# Refining a minibinder against ribonuclease VapC

The binder covered a largely helical surface of ribonuclease VapC from Chloroflexota. Nonpolar side chains there lay between a basic patch on one side and acidic residues on the other. Every structure and outcome below was computed, so any effect on binding is a prediction rather than a measurement.

Target sequence: MPDALLFDTNAAIGLLNGDSQVEQIVDNTDEIFVPVIVIGELYLGAENSGRVEKNLRRVDQFAQRYAILSCDEDTARWYGRIAAQLRSKGRPIPQNDIWIAAIARQHELTLLTRDDHFKQVDGLQMQAW

Starting binder, 63 residues: MTLMEKAEEGYPLSFEEKDKLFKFFRGIDEDEDSDIDWAIHGISLDAEKNGITFLEALKKYLQ

Co-folded model of the target and the binder:
């Protein structure tokens, strides 16, 4: 297990749903980081849910519990580098996933993900659950 | 148009329609109060990111 992990959105959803595999990973990992892009996708899910007010509060609590990594100028430089590389390969991925990968590369963090899109990003360290 | 036909054709689905489909394929009674909102969001996001229908993403999730 790496000492620190960066969560993608589906890993974060696993925590919200009480997925035992994700909970066990959190219990055995020293540091959990969440990209601000992931928090945005969780708020979108809450707004579109059957229990908006309840789920907004759950995202608020989640965002208070874990360290959130924002985008800065260095993130933007990584974004451009990754996006250009993916275009040269003819392997585009969703724009939000590029931002998530940029944060992972910037901080040299292993991304916890089951999404095969991230395999296209050179130098990205990945772990599945 | 039935809900199944709507889902198979890839028409936009409301949350309530997604909830019914999820419960149908899980074998959960439609009247049961279950908090599956986050599973439905994960499935919806997967569908959007991969350019597939919600029903296709749901079937993948349940494999």
């Amino acid at each position: 297990m790496p000492d620190a992990l960066l969560f993608d959105t589906n890993a974060a959803i696993g925590l919200l749903n009480g997925d035992s595999q994700v909970e066990q990973i959190v219990d055995n990992t020293d540091e959990i980081f969440v990209p601000v892009i992931v928090i945005g996708e969780l708020y979108l899910g809450a707004e579109n849910s059957g229990r908006v007010e309840k789920n907004l509060r759950r995202v608020d609590q989640f965002a208070q519990r874990y360290a959130i990594l924002s985008c800065d100028e260095d993130t933007a430089r990584w974004y451009g580098r990754i996006a250009a590389q993916l275009r040269s390969k003819g392997r585009p991925i969703p724009q939000n996933d590029i931002w998530i990968a940029a944060i992972a590369r910037q901080h040299e963090l292993t991304l916890l993900t089951r999404d095969d899109h991230f395999k296209q990003v050179d130098g990205l360290q990945m772990q599945a659950w | 148009m039935t809900l199944m036909e709507k889902a198979e054709e890839g028409y936009p689905l409301s949350f309530e329609e997604k909830d019914k489909l999820f419960k149908f394929f899980r074998g959960i009674d439609e009247d049961e109060d279950s908090d599956i909102d986050w599973a439905i969001h994960g499935i919806s996001l997967d569908a959007e990111k991969n350019g597939i229908t919600f029903l296709e993403a749901l079937k993948k999730y349940l494999q």

The binder laid its third helix across this surface, with further contacts from the preceding loop and from helix 2. Each design was made from the best design so far and compared with it.

## 1. W38I

W38I, in binder helix 3, ranked worse than the start. The tryptophan had nestled among target I13, L16, L42, G45, A46 and V59, and had both touched and hydrogen-bonded to N55. Isoleucine is also hydrophobic, but it is smaller and has no side-chain donor. The variant could not be placed reliably on the target, suggesting that hydrophobicity alone was not enough.

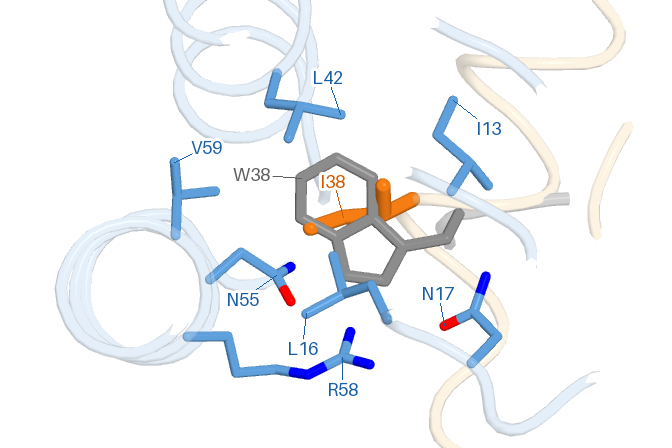
W38I near target I13, L16, L42 and N55, with the old side chain in gray, the new one in orange and target residues in blue. In every panel, a dashed line is a polar contact in that particular model; the text goes by what most predictions agree on, which may be fewer bonds.

## 2. G42H

G42H left the ranking about where it was. Binder G42, in helix 3, had only grazed target N10 and I13, whereas histidine rested against both. Binder K49 also gained a hydrogen bond to the backbone of target H117. The added contacts brought no clear benefit, and glycine stayed.

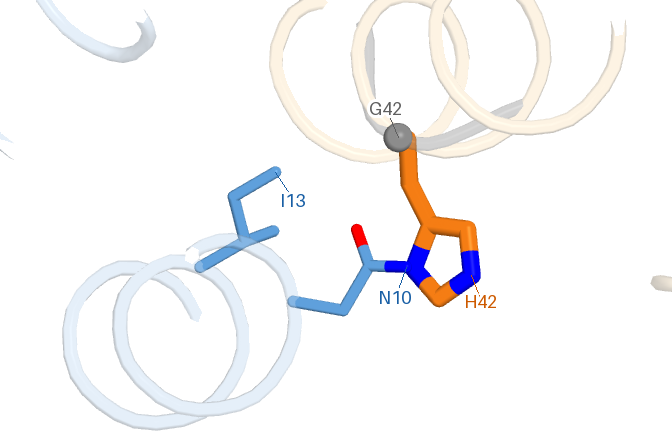
G42H beside target N10 and I13.

## 3. K49N

With K49N, farther along helix 3, the binder was predicted to bind more weakly. The lysine had formed salt bridges with target E41 and D97 and leaned on P94. The short, neutral asparagine instead made a backbone hydrogen bond with target H117, while binder H41 picked up contact with target I13. These gains probably could not replace a positive charge between acidic side chains.

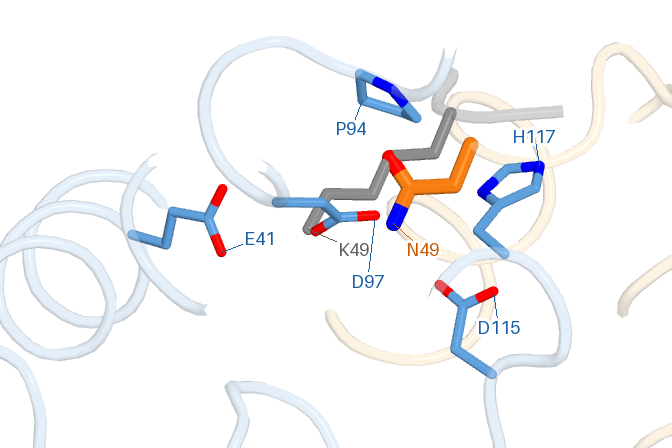
K49N among target E41, P94, D97 and H117.

## 4. H41R and K49E

The modelled interface deteriorated with H41R and K49E, both in helix 3. Binder H41 had touched target G45 and hydrogen-bonded to the backbone of target E41. Arginine instead met target I13 and formed a salt bridge with E41. Glutamate at binder position 49 gave up the lysine's salt bridges, hydrogen-bonded to target N10 and pressed against the like-charged D115.

Contacts shifted elsewhere too, with binder W38 leaving target G45 and reaching N17. The charge reversal was a plausible culprit, though the two mutations were not separated.

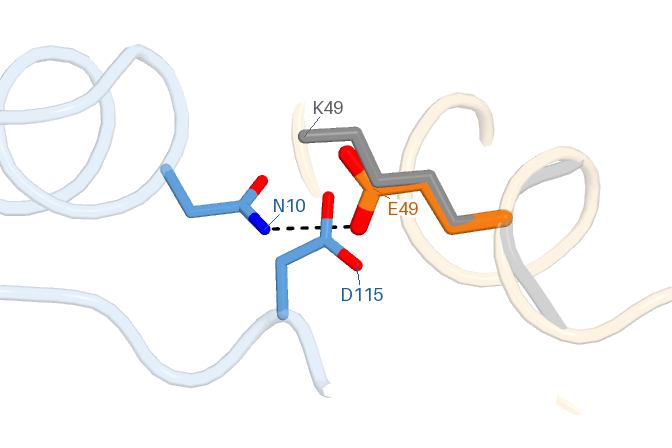
K49E near target N10 and D115, with the old binder laid onto the new pose.

## 5. W38A

W38A ranked far worse. Alanine reduced the large ring on binder helix 3 to a methyl group, and no dependable pose emerged. It could presumably neither fill the space lined by target I13, L16 and L42 nor replace the hydrogen bond to N55.

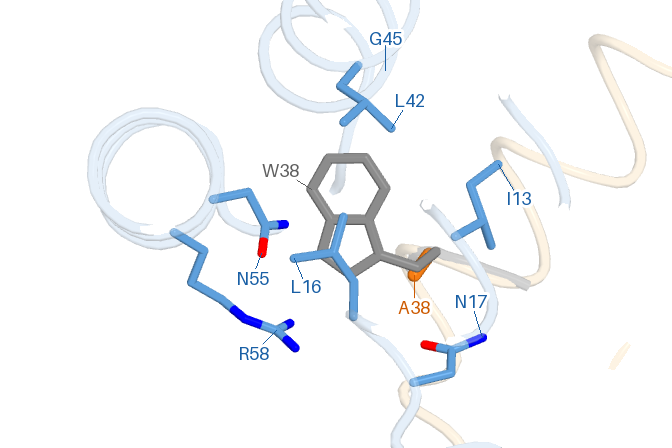
W38A laid onto the earlier design's pose, near target I13, L16, L42 and N55.

## 6. W38H

W38H was predicted to bind far more weakly, and its placement was also uncertain. Histidine offers an aromatic ring and can donate a hydrogen bond, but it is smaller and more polar than tryptophan. Together, the three replacements suggested that this hollow in the target needed tryptophan's broad nonpolar face, perhaps along with its reach to N55. Binder W38 remained.

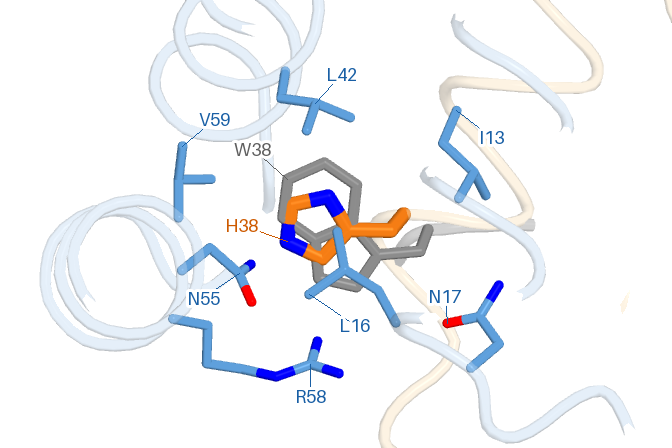
W38H near target I13, L16, L42, N55 and V59.

## 7. S34G

S34G, in the binder loop before helix 3, made no appreciable difference to the ranking. Serine had shared a backbone hydrogen bond with target R51, while glycine only brushed R51 and N17. That bond appeared dispensable, perhaps because neighbouring binder aspartates also engaged R51. With nothing gained, the mutation was not kept.

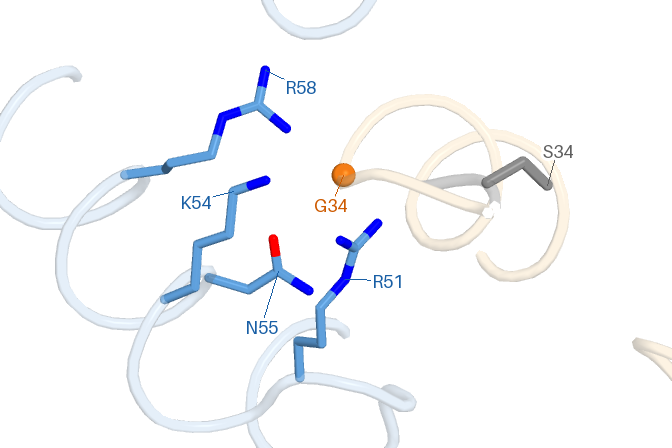
S34G near target R51, K54, N55 and R58, with the old binder laid onto the new pose.

## 8. D35I and A39M

Combining D35I in the loop with A39M in helix 3 made the design rank far worse. Binder D35 had formed salt bridges with target R51, K54 and R58, whereas A39 had scarcely reached target N17. The variant had no trustworthy pose. Putting a hydrophobic group against a basic patch was a likely cost, but the bulkier methionine could also have contributed.

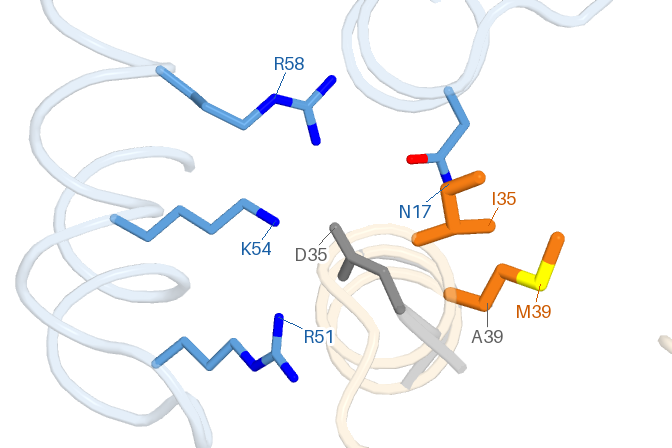
D35I and A39M near target N17, R51, K54 and R58.

## 9. F15H

F15H, in binder helix 2, improved the modelled interface. Phenylalanine had lain against the target loop at S49 and G50. Histidine preserved that packing and added a hydrogen bond to the backbone of G50. An exposed backbone offers polar groups that phenylalanine cannot hydrogen-bond with in this way, which may explain the gain. This became the best design so far.

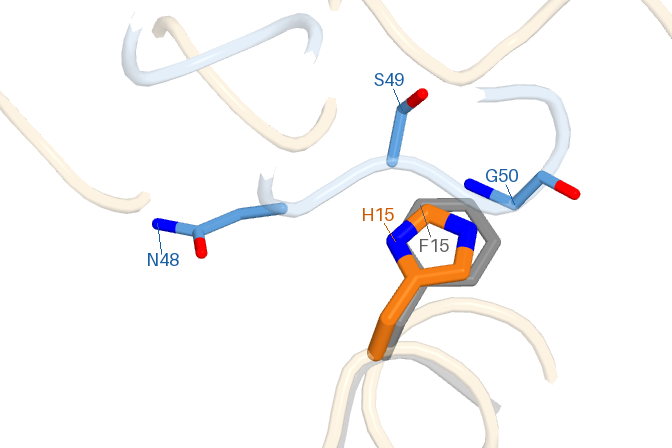
F15H beside target N48, S49 and G50.

## 10. N50D

Adding N50D in helix 3 gave a design predicted to bind more tightly. The asparagine had made only glancing contact with target H117. Aspartate sat near target D115, a like-charge pairing that would normally be unfavorable, while binder D46 gained a hydrogen bond to target N10. That bond may have helped, but the local contacts did not explain the gain. N50D was carried forward with F15H.

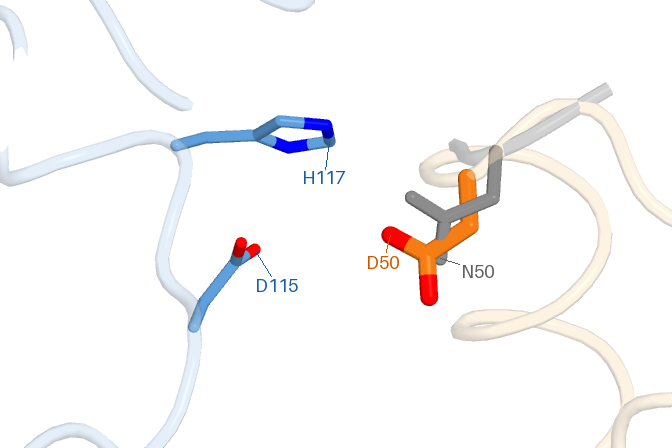
N50D near target D115 and H117.

## 11. D35E and G42D

D35E with G42D ranked far worse than the best design so far. In the binder loop, D35 had been pairing with target K54 and R58, and the longer glutamate paired with R51 and K54 instead. In helix 3, aspartate went beyond glycine's faint contacts, hydrogen-bonding to target N10 and packing against I13. Binder L45 lost its contact with target E41.

Shifted salt bridges or a charge beside nonpolar I13 might have been costly, but neither mutation was tested alone.

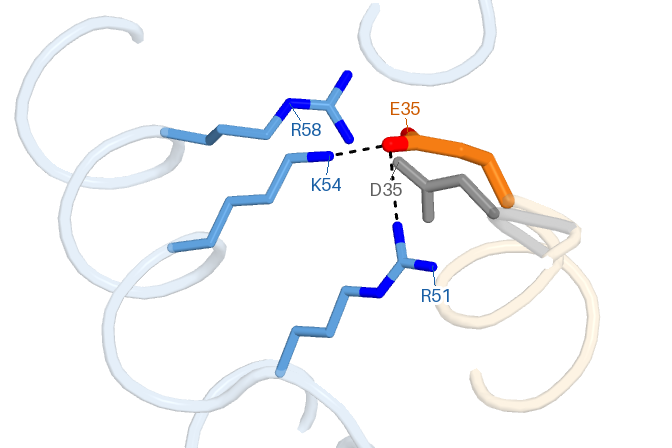
D35E facing target R51, K54 and R58.

## 12. D37A and K49Y

The modelled interface deteriorated sharply with D37A and K49Y, both in helix 3. Binder D37 had touched target S49 and hydrogen-bonded to N55 and the backbone of G50 and R51, bonds that alanine's side chain cannot make. Tyrosine removed the charge that had paired with target E41 and D97. No reliable pose was found, and either loss could have been responsible.

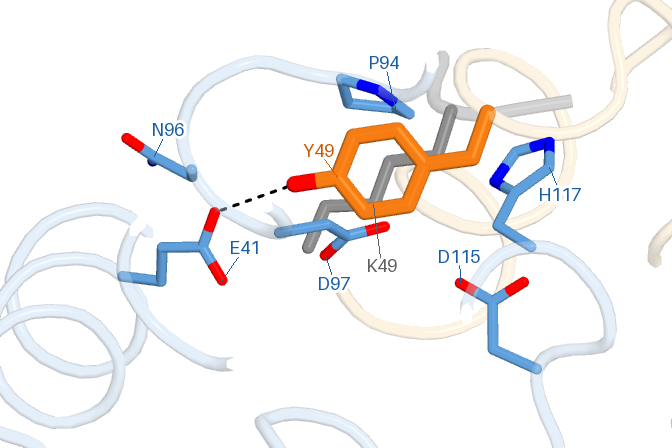
K49Y near target E41, P94, D97 and H117.

## 13. K49R

Even the conservative mutation K49R ranked worse. Arginine kept the binder's salt bridges to target E41 and D97, its contact with P94 and its backbone hydrogen bond with H117. It even added a salt bridge to D115. However, it lost lysine's packing against D97, and binder L45 no longer touched target E41. The site seemed sensitive to shape as well as charge, with lysine's slimmer tip perhaps fitting better.

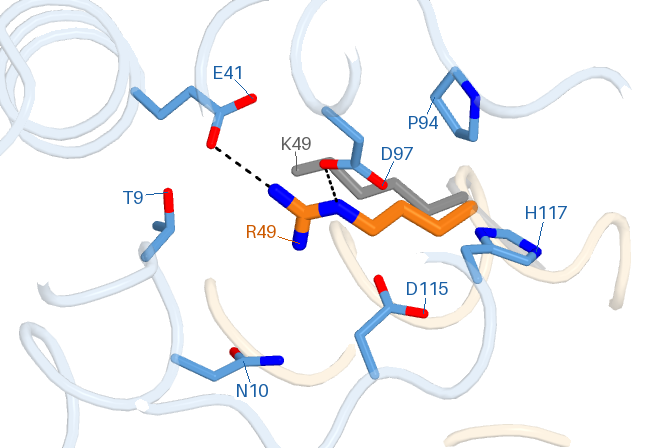
K49R among target E41, P94, D97, D115 and H117.

## 14. G42S and K49F

Predicted binding was far weaker with G42S and K49F, both in helix 3. Serine added a small polar group where glycine had skimmed target N10 and I13, and phenylalanine put an uncharged ring in place of lysine's link to target E41 and D97. The pose became uncertain. Losing lysine fitted the earlier results, although serine's share was unknown.

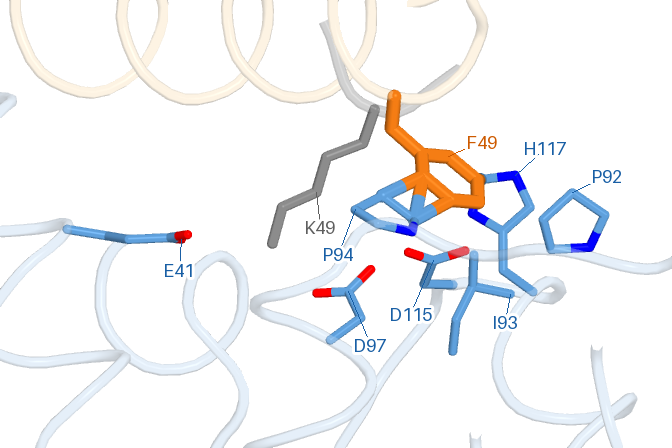
K49F near target E41, P94, D97 and D115.

## 15. I36Q and H41A

The pair I36Q and H41A, in helix 3, ranked better. Neither isoleucine nor glutamine at binder position 36 made persistent contact with the target. Alanine gave up histidine's hydrogen bond to the backbone of target E41 and only lightly touched target I13 and G45. Meanwhile, binder D37 regained a salt bridge with target R51 that it had made at the start.

A smaller side chain may have let the helix settle, or glutamine may have suited a position away from the interface. Neither could be credited alone, and both joined the best design so far.

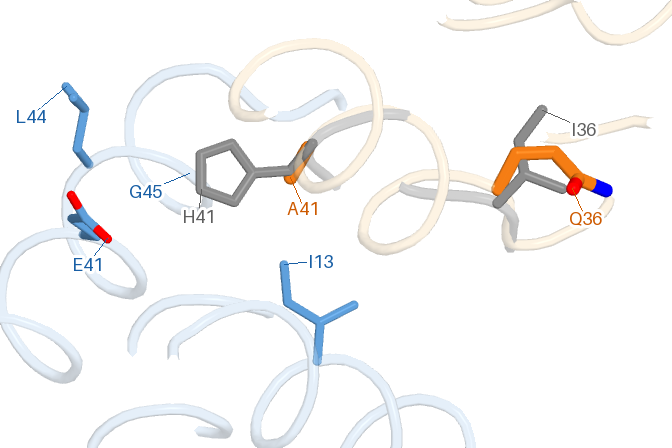
H41A and I36Q, shown with target I13, E41, L44 and G45.

## 16. F25Y

F25Y, in binder helix 2, ranked about the same. Neither ring had lasting contact with the target, so the added hydroxyl had no evident partner there. Phenylalanine was retained.

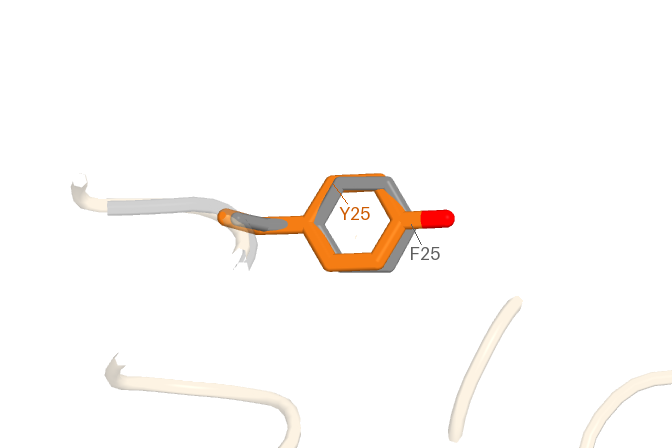
F25Y, with no target residue close enough to be drawn.

## 17. Y11E

Predicted binding was essentially unchanged by Y11E. This binder loop position had no consistent target contact before or after, which probably explained why swapping a ring for a charge mattered so little. The mutation was not adopted.

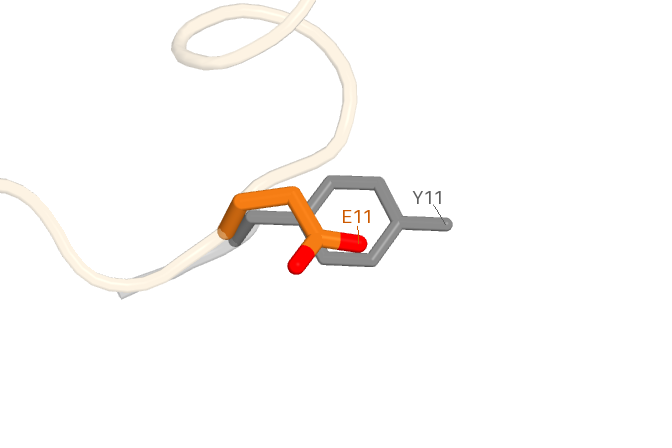
Y11E, with no target residue near enough to be shown.

## The resulting binder

The best design overall was design 15, carrying F15H, I36Q, H41A and N50D. It ranked far better than the start, and its interface was predicted with confidence.

Final binder sequence: MTLMEKAEEGYPLSHEEKDKLFKFFRGIDEDEDSDQDWAIAGISLDAEKDGITFLEALKKYLQ

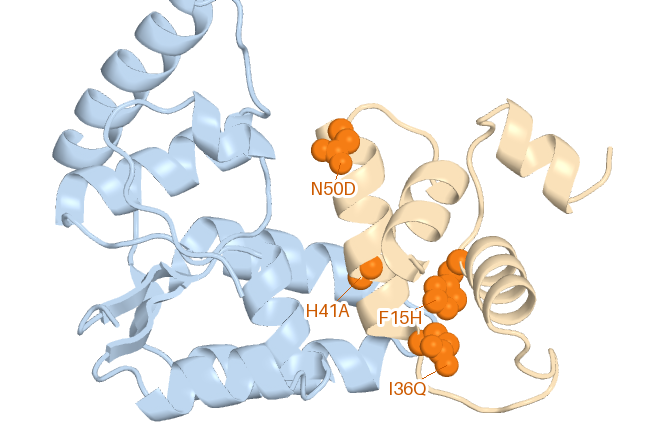
The final complex, with the target in pale blue, the binder in pale orange and side chains that differ from the start as orange spheres.

## What this target wants from a binder

The predictions favored tryptophan at binder position 38, filling the hollow around target I13, L16, L42 and V59 and hydrogen-bonding to N55. They also favored lysine at binder position 49, between target E41 and D97. Smaller residues at 38 fared worse, as did every design that replaced K49, even with arginine.

Binder aspartates 33, 35 and 37 complemented the basic patch around target R51 and K54, with D37 also bonding to the loop backbone and N55. The case for keeping them was less direct, since D33 was never varied and the others changed only in pairs of mutations.

Around these anchors, the models favored histidine at binder position 15 against the backbone of target G50, and alanine at 41 together with glutamine at 36. They also favored aspartate at 50, which hydrogen-bonded to target H117 in the final model despite the nearby D115. Binder L45 packed against target T9 and E41, and D46 bonded to N10, though neither was varied.

The predictions argued against shrinking W38, replacing K49 or trading the acidic contacts for nonpolar groups. Enlarging binder G42 and altering the noncontacting positions 11 and 25 brought no predicted gain.